# Side-chain swaps in a nanobody against a nucleotidyl transferase domain protein

The target is a polymerase nucleotidyl transferase domain-containing protein: MAGIKIAEPTLQEIVRQLLTAGRPDKIILFGSTARGQSTIESDYDLLVVENTEQPRHLRAAPYRRALKNLGHPKDILVWTMREITEWQNVPNAFITTALREGRTLYER

The starting binder is a nanobody (VHH): ELQLVESGGGLVQAGGSLTVSCAASGFTFSGYSMGWSRQAPGKERELVANITPHGYPSYEDTVKGRFTISRDNAKNTLYLQMNSLKPEDTAMYYCARENLDTDYFDYWGQGTQVTVSG

Predicted structure:
């Protein structure tokens, strides 16, 4: 994985906050920060894997609220394992890119 | 003054393509997830697609593979490219901003009409 400019203690705090805000099974750092392509003050993108019955676009709010005091804007995607399984073999899907290029920060 | 102004709607033949746009102003566009919803006559408004600040899209099953949501953060503009249009895609299409705390939409545009004829 290309260089990540976010300090390790910050990543550990991000994981801790996400674990208090929901019930993730897995947390993956991805996007330009994961590839070392971000600016010094760049955002980072997070994929959270969890079981939920919520529509995909409504799932991120509790996690975004938990992280807002950590400074940087974050794209947070929340997918179920079923959705990942349905899509991981589709060429060029964003979920495939996140799984291929991302760094696992947490896995239960 | 927060504004979301859709444009690009019109009449198109079934099987055709159309792109609608939404010009945003009055807020930091690049910090918000944005969405397209649609409402056909007599129906409930339904989500079509949404896109995160960094450009990660999500689609409802009925449009997956046919529609493409995108954004240009430098131009404060949201797009929906619609291909392989069907008569059931006929609706008023609304640009919407997701609330940062709830993810429900908190602001809407006036809409742009898309009509697909057979």

The target site spans helices (R56, H57, L58, A61, R64, R65, E86, W87, F94), strands (F30, G31, D45, L77, W79) and loops (K68, K74, D75). Numbering runs sequentially along each chain, with no antibody scheme. All structures and binding outcomes here are computed, not measured. Each round is compared with the working design, the best so far.

## Round 1: Y59T and D103G

Binder Y59 lies in CDR2 and D103 in CDR3; their contacts are unknown, since the start cannot be placed reliably. The variant ranks far better and becomes the working design. T59 rests against target W87, while G103 grazes target H57, L58 and A61. Shedding bulk or charge may help, but neither swap is isolated.

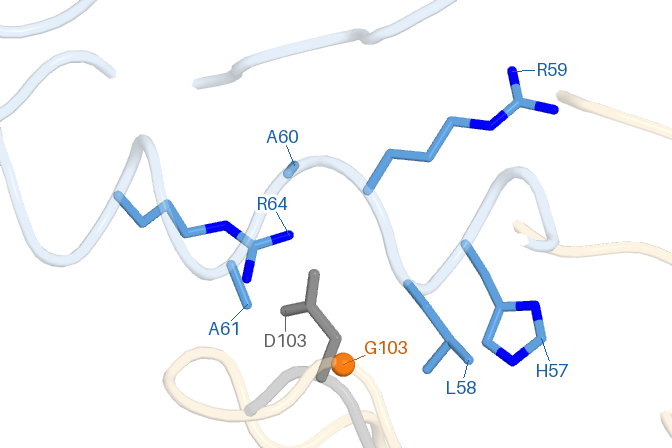
D103G is shown with the old residue gray, the new one orange, and target residues including H57, L58 and A61 blue. These views use one predicted model apiece and draw its polar contacts as dashes; the text goes by what most predictions agree on, which may be fewer bonds.

## Round 2: D101V

In CDR3, D101 makes a salt bridge with target K68 and a backbone hydrogen bond to target R65. The swap is predicted to be very harmful. No dependable pose remains, plausibly because valine cannot pair with lysine's positive charge.

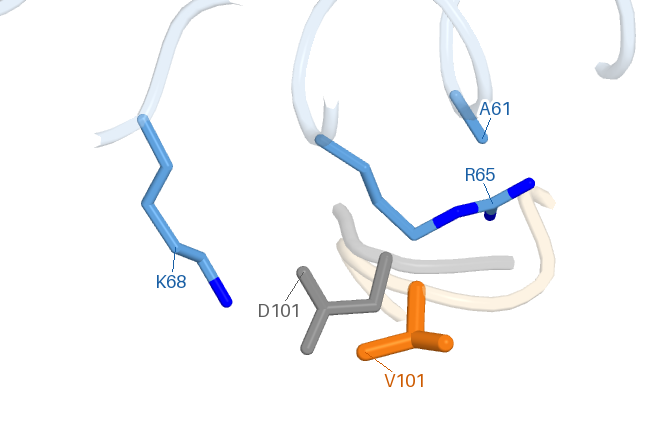
D101V is overlaid on the working pose beside target A61, R65 and K68.

## Round 3: P57V and L100D

CDR2's P57 lies against target F94; CDR3's L100 contacts target R64 and hydrogen-bonds to it through the backbone. This pair ranks far worse. V57 finds no lasting partner, and D100 keeps only the backbone bond. Lost packing at either position could be responsible.

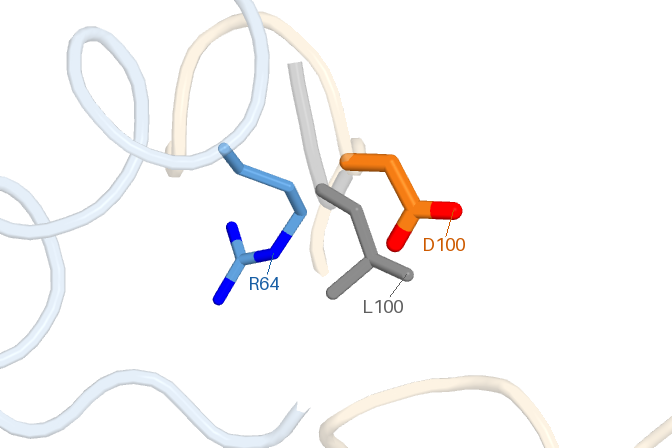
L100D appears beside target R64.

## Round 4: P53Y

P53, in CDR2, only brushes target D75. The tyrosine variant is expected to be a much weaker binder. Yet Y53 packs against target K74 and D75 and hydrogen-bonds to the K74 backbone. These gains do not explain the result; perhaps the loop needs proline's rigidity.

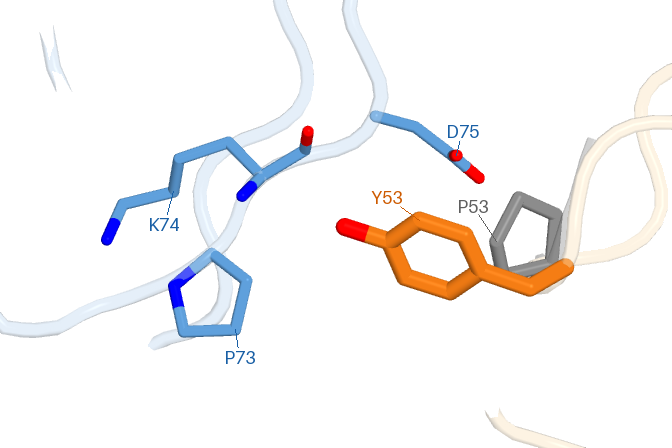
P53Y is drawn with target P73, K74 and D75.

## Round 5: Y104W

CDR3's Y104 sits against target L58. Tryptophan is computed to be strongly unfavorable. The binder's placement becomes uncertain, suggesting that the larger ring fits poorly.

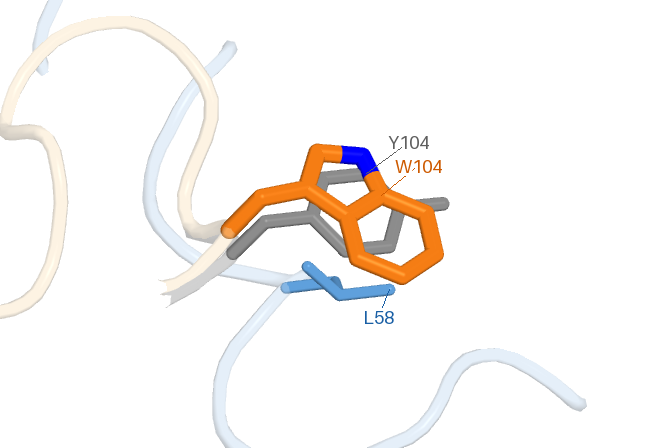
Y104W is shown next to target L58.

## Round 6: E98I, D101K and Y104P

In CDR3, E98 and D101 form salt bridges with target R64 and K68, and Y104 meets target L58. The combination ranks far worse and has no reliable pose. Removing both acids and putting lysine near basic target residues may be costly, as may losing the aromatic ring.

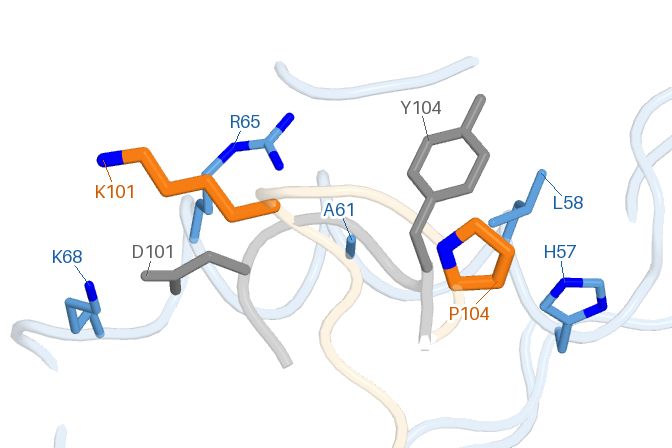
D101K and Y104P are overlaid on the working pose near target L58, R65 and K68.

## Round 7: P57G and D101L

Binder P57 contacts target F94, while binder D101 pairs with target K68. The variant is predicted to bind far worse. Its position is unresolved. Losing the acid could suffice, as with D101V, and glycine may also loosen CDR2.

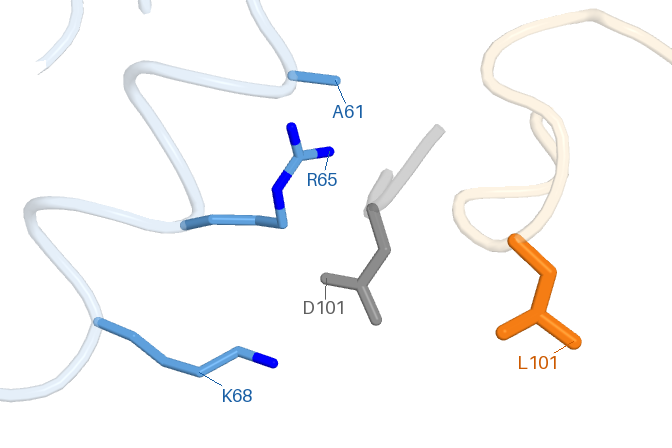
D101L is superposed on the working pose by target A61, R65 and K68.

## Round 8: S33W and G55Y

CDR1's S33 has no consistent target contact, and CDR2's G55 skims target D75. Together the swaps rank worse. W33 reaches target A60 and Y55 still only skims D75, while binder L100 stops packing against target R64. The new contact may come at the expense of a more useful one.

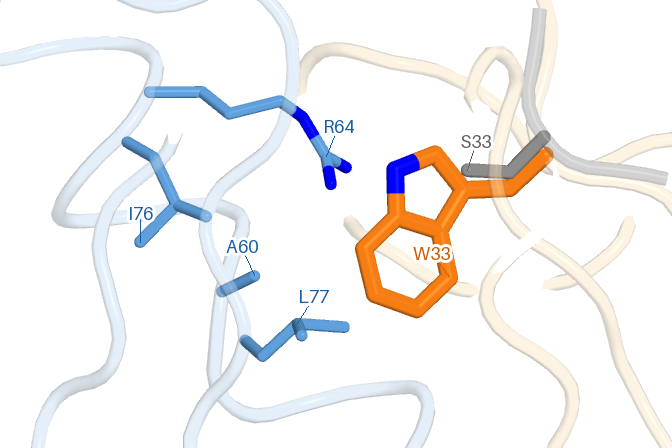
S33W appears among target A60, R64, I76 and L77.

## Round 9: E98M

Binder E98 forms a salt bridge with target R64. Methionine is predicted to be very harmful. M98 lies against target H57 instead, the binder shifts, and its L100 loses the backbone bond to R64. The charge pair probably holds CDR3 in register.

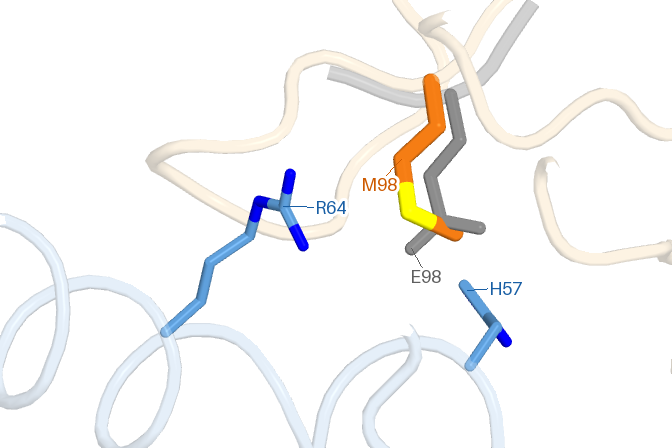
E98M is shown with target H57 and R64.

## Round 10: Y56F, P57I and E98P

CDR2's Y56 nestles against target F30, D45, D75, L77 and F94, hydrogen-bonding to D45. Binder P57 and E98 engage target F94 and R64. The trio ranks far worse, with no trustworthy pose. A hydroxyl, a proline ring and a charge vanish together, so blame cannot be assigned.

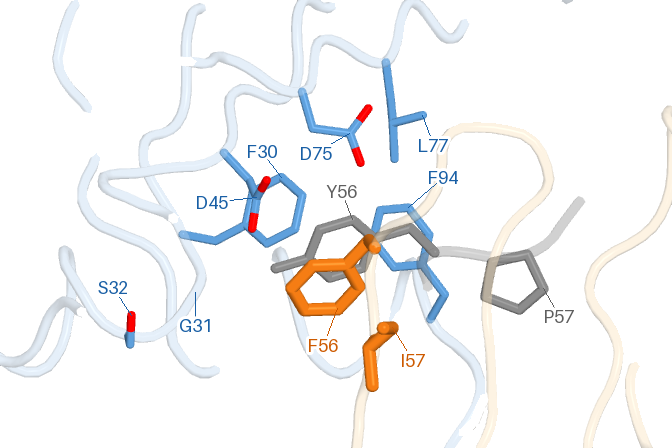
Y56F and P57I are drawn near target F30, D45, D75, L77 and F94.

## Round 11: T52R, Y56I and G103H

CDR2's T52 touches and hydrogen-bonds to target D75. Binder Y56 covers the patch around target F30, and binder G103 skims target H57, L58 and A61. These swaps are computed to be highly unfavorable. No clear binding mode survives; crowding by the larger residues or loss of tyrosine could explain this.

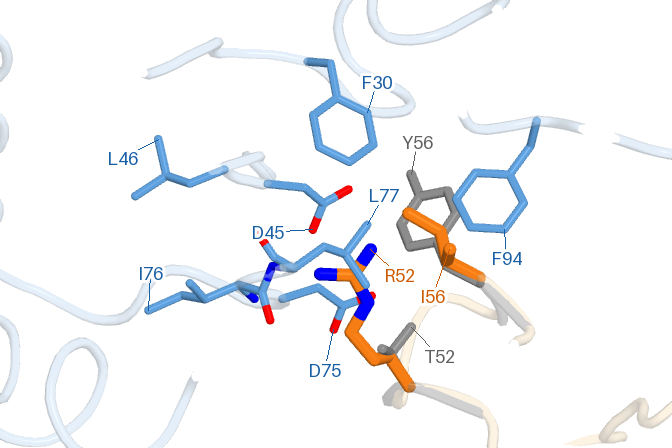
Y56I and T52R are overlaid on the working pose near target F30, D45, D75 and F94.

## Round 12: D101F, Y104F and F105M

In CDR3, D101 pairs with target K68, while Y104 and F105 lean on target L58 and H57. The variant is expected to be a far weaker binder. It cannot be placed with confidence. The missing acid is a likely cause, leaving the other swaps' effects unknown.

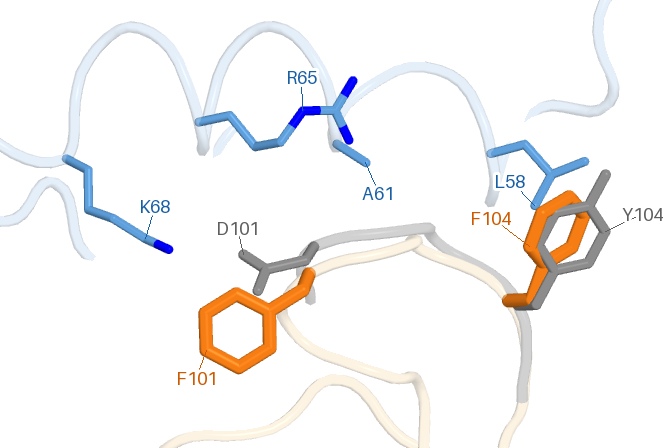
D101F and Y104F are superposed on the working pose beside target L58, R65 and K68.

## Round 13: P53H and T59M

Binder P53 lightly contacts target D75, and binder T59 rests on target W87. The pair ranks far worse and leaves the pose uncertain. As with P53Y, the loop may miss its proline, although methionine could contribute.

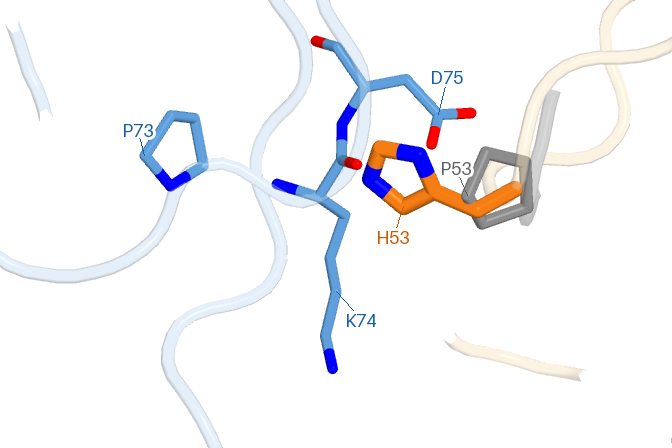
P53H is overlaid on the working pose by target P73, K74 and D75.

## Round 14: S33T, L100F and D101N

Binder S33 lacks a stable partner, L100 meets target R64, and D101 engages target R65 and K68. The variant is predicted to bind much worse. No convincing pose emerges. Asparagine resembles aspartate but is neutral, so charge may again matter, though the other swaps cloud the inference.

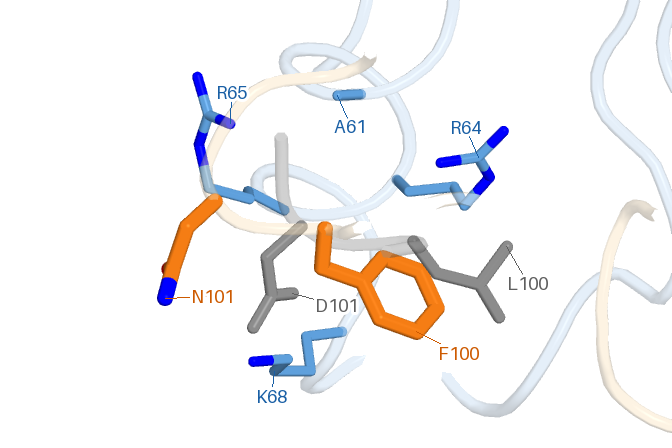
L100F and D101N are superposed on the working pose near target R64, R65 and K68.

## Round 15: Y56S

Binder Y56 spans target F30, D75, L77 and F94 and hydrogen-bonds to target D45. Serine is computed to be strongly unfavorable, and the pose becomes unreliable. It also has a hydroxyl, but is probably too short to reach D45 or cover the hydrophobic patch.

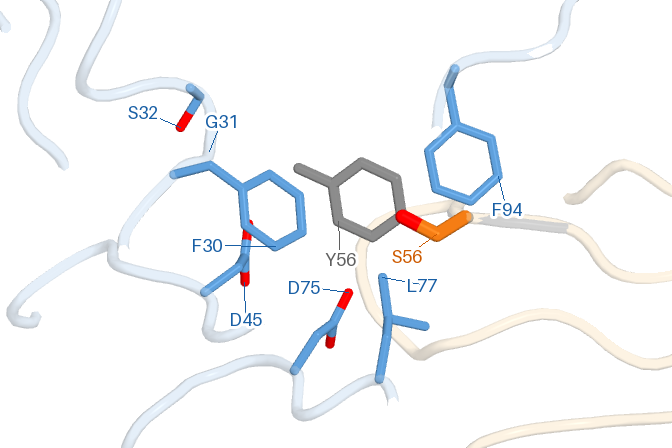
Y56S appears with target F30, D45, D75, L77 and F94.

## Round 16: G55E, T59I and L100T

Binder G55 brushes target D75, T59 contacts target W87, and L100 lies along target R64. The combination ranks better and becomes the working design. E55 remains marginal, I59 stays on W87, and T100 keeps only the backbone bond. The contacts do not explain the gain. Hydrophobic isoleucine may suit the tryptophan ring, but no swap can be credited alone.

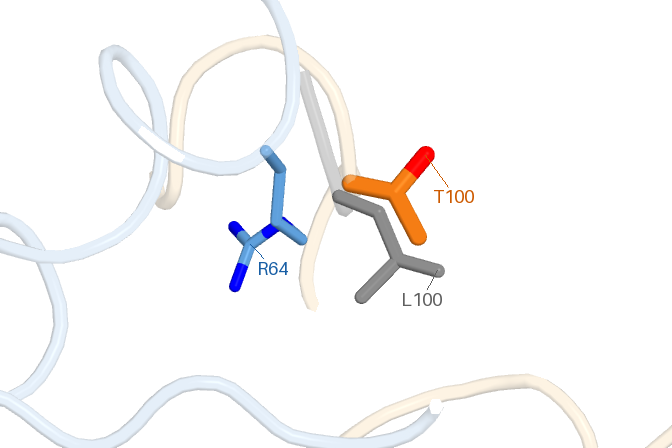
L100T is drawn beside target R64.

## Round 17: T100M

Binder T100 holds target R64 only through a backbone hydrogen bond. Methionine is predicted to be helpful and is carried forward. M100 keeps that bond and restores packing on R64, likely because its flexible, nonpolar chain can lie along arginine's aliphatic stem.

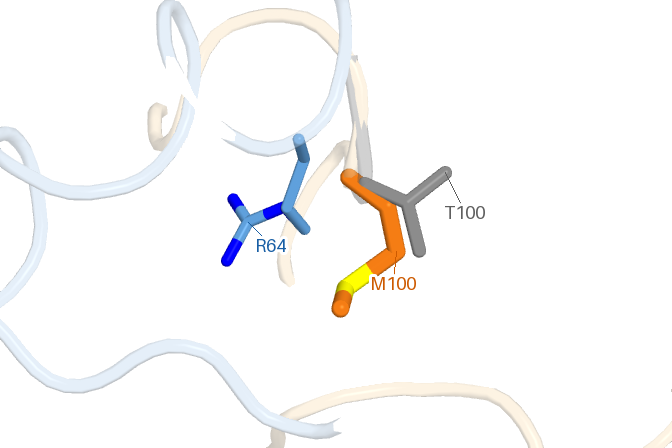
T100M is shown beside target R64.

## What this target wants from a binder

The best design overall comes from round 17: ELQLVESGGGLVQAGGSLTVSCAASGFTFSGYSMGWSRQAPGKERELVANITPHEYPSIEDTVKGRFTISRDNAKNTLYLQMNSLKPEDTAMYYCARENMDTGYFDYWGQGTQVTVSG

It ranks far better than the start, differs by G55E, Y59I, L100M and D103G, and has a confidently predicted interface.

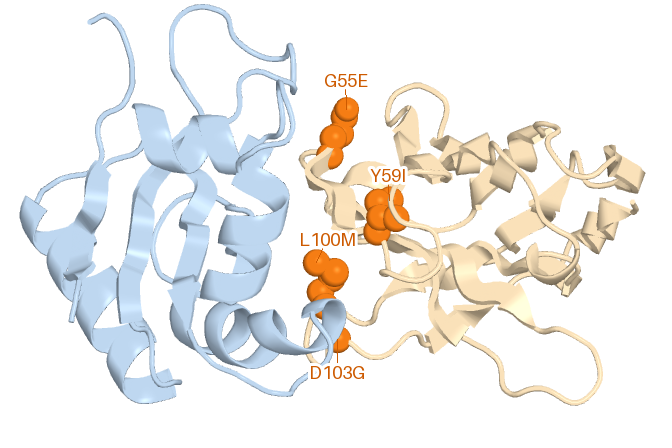
The final complex shows the target in pale blue and the binder in pale orange, with side chains that differ from the start as orange spheres.

In CDR2, the predictions favor tyrosine at 56, whose ring covers target F30, L77 and F94 and whose hydroxyl can reach target D45. Proline is favored over tyrosine at 53 despite minimal contact. The best design also sets nonpolar P57 and I59 against target F94 and W87. Its polar T52, H54 and S58 hydrogen-bond to target D75, D45 and R56, respectively. None of these last five positions is tested alone.

In CDR3, the predictions favor acids at 98 and 101, facing target R64 and K68. Methionine outranks threonine at 100, though it is never compared directly with leucine. Aromatic Y104 and F105 cover target L58 and H57, with small G103 alongside.

In the framework, L47 and K64 contact target H57 and W87, while D61 sits near target E86, a possible repulsion that remains untested.

The predictions argue against neutralizing either of those CDR3 acids, shrinking binder Y56, or enlarging binder Y104 to tryptophan. They also caution against adding bulk merely to gain contacts, since a variant can make new ones and still rank worse.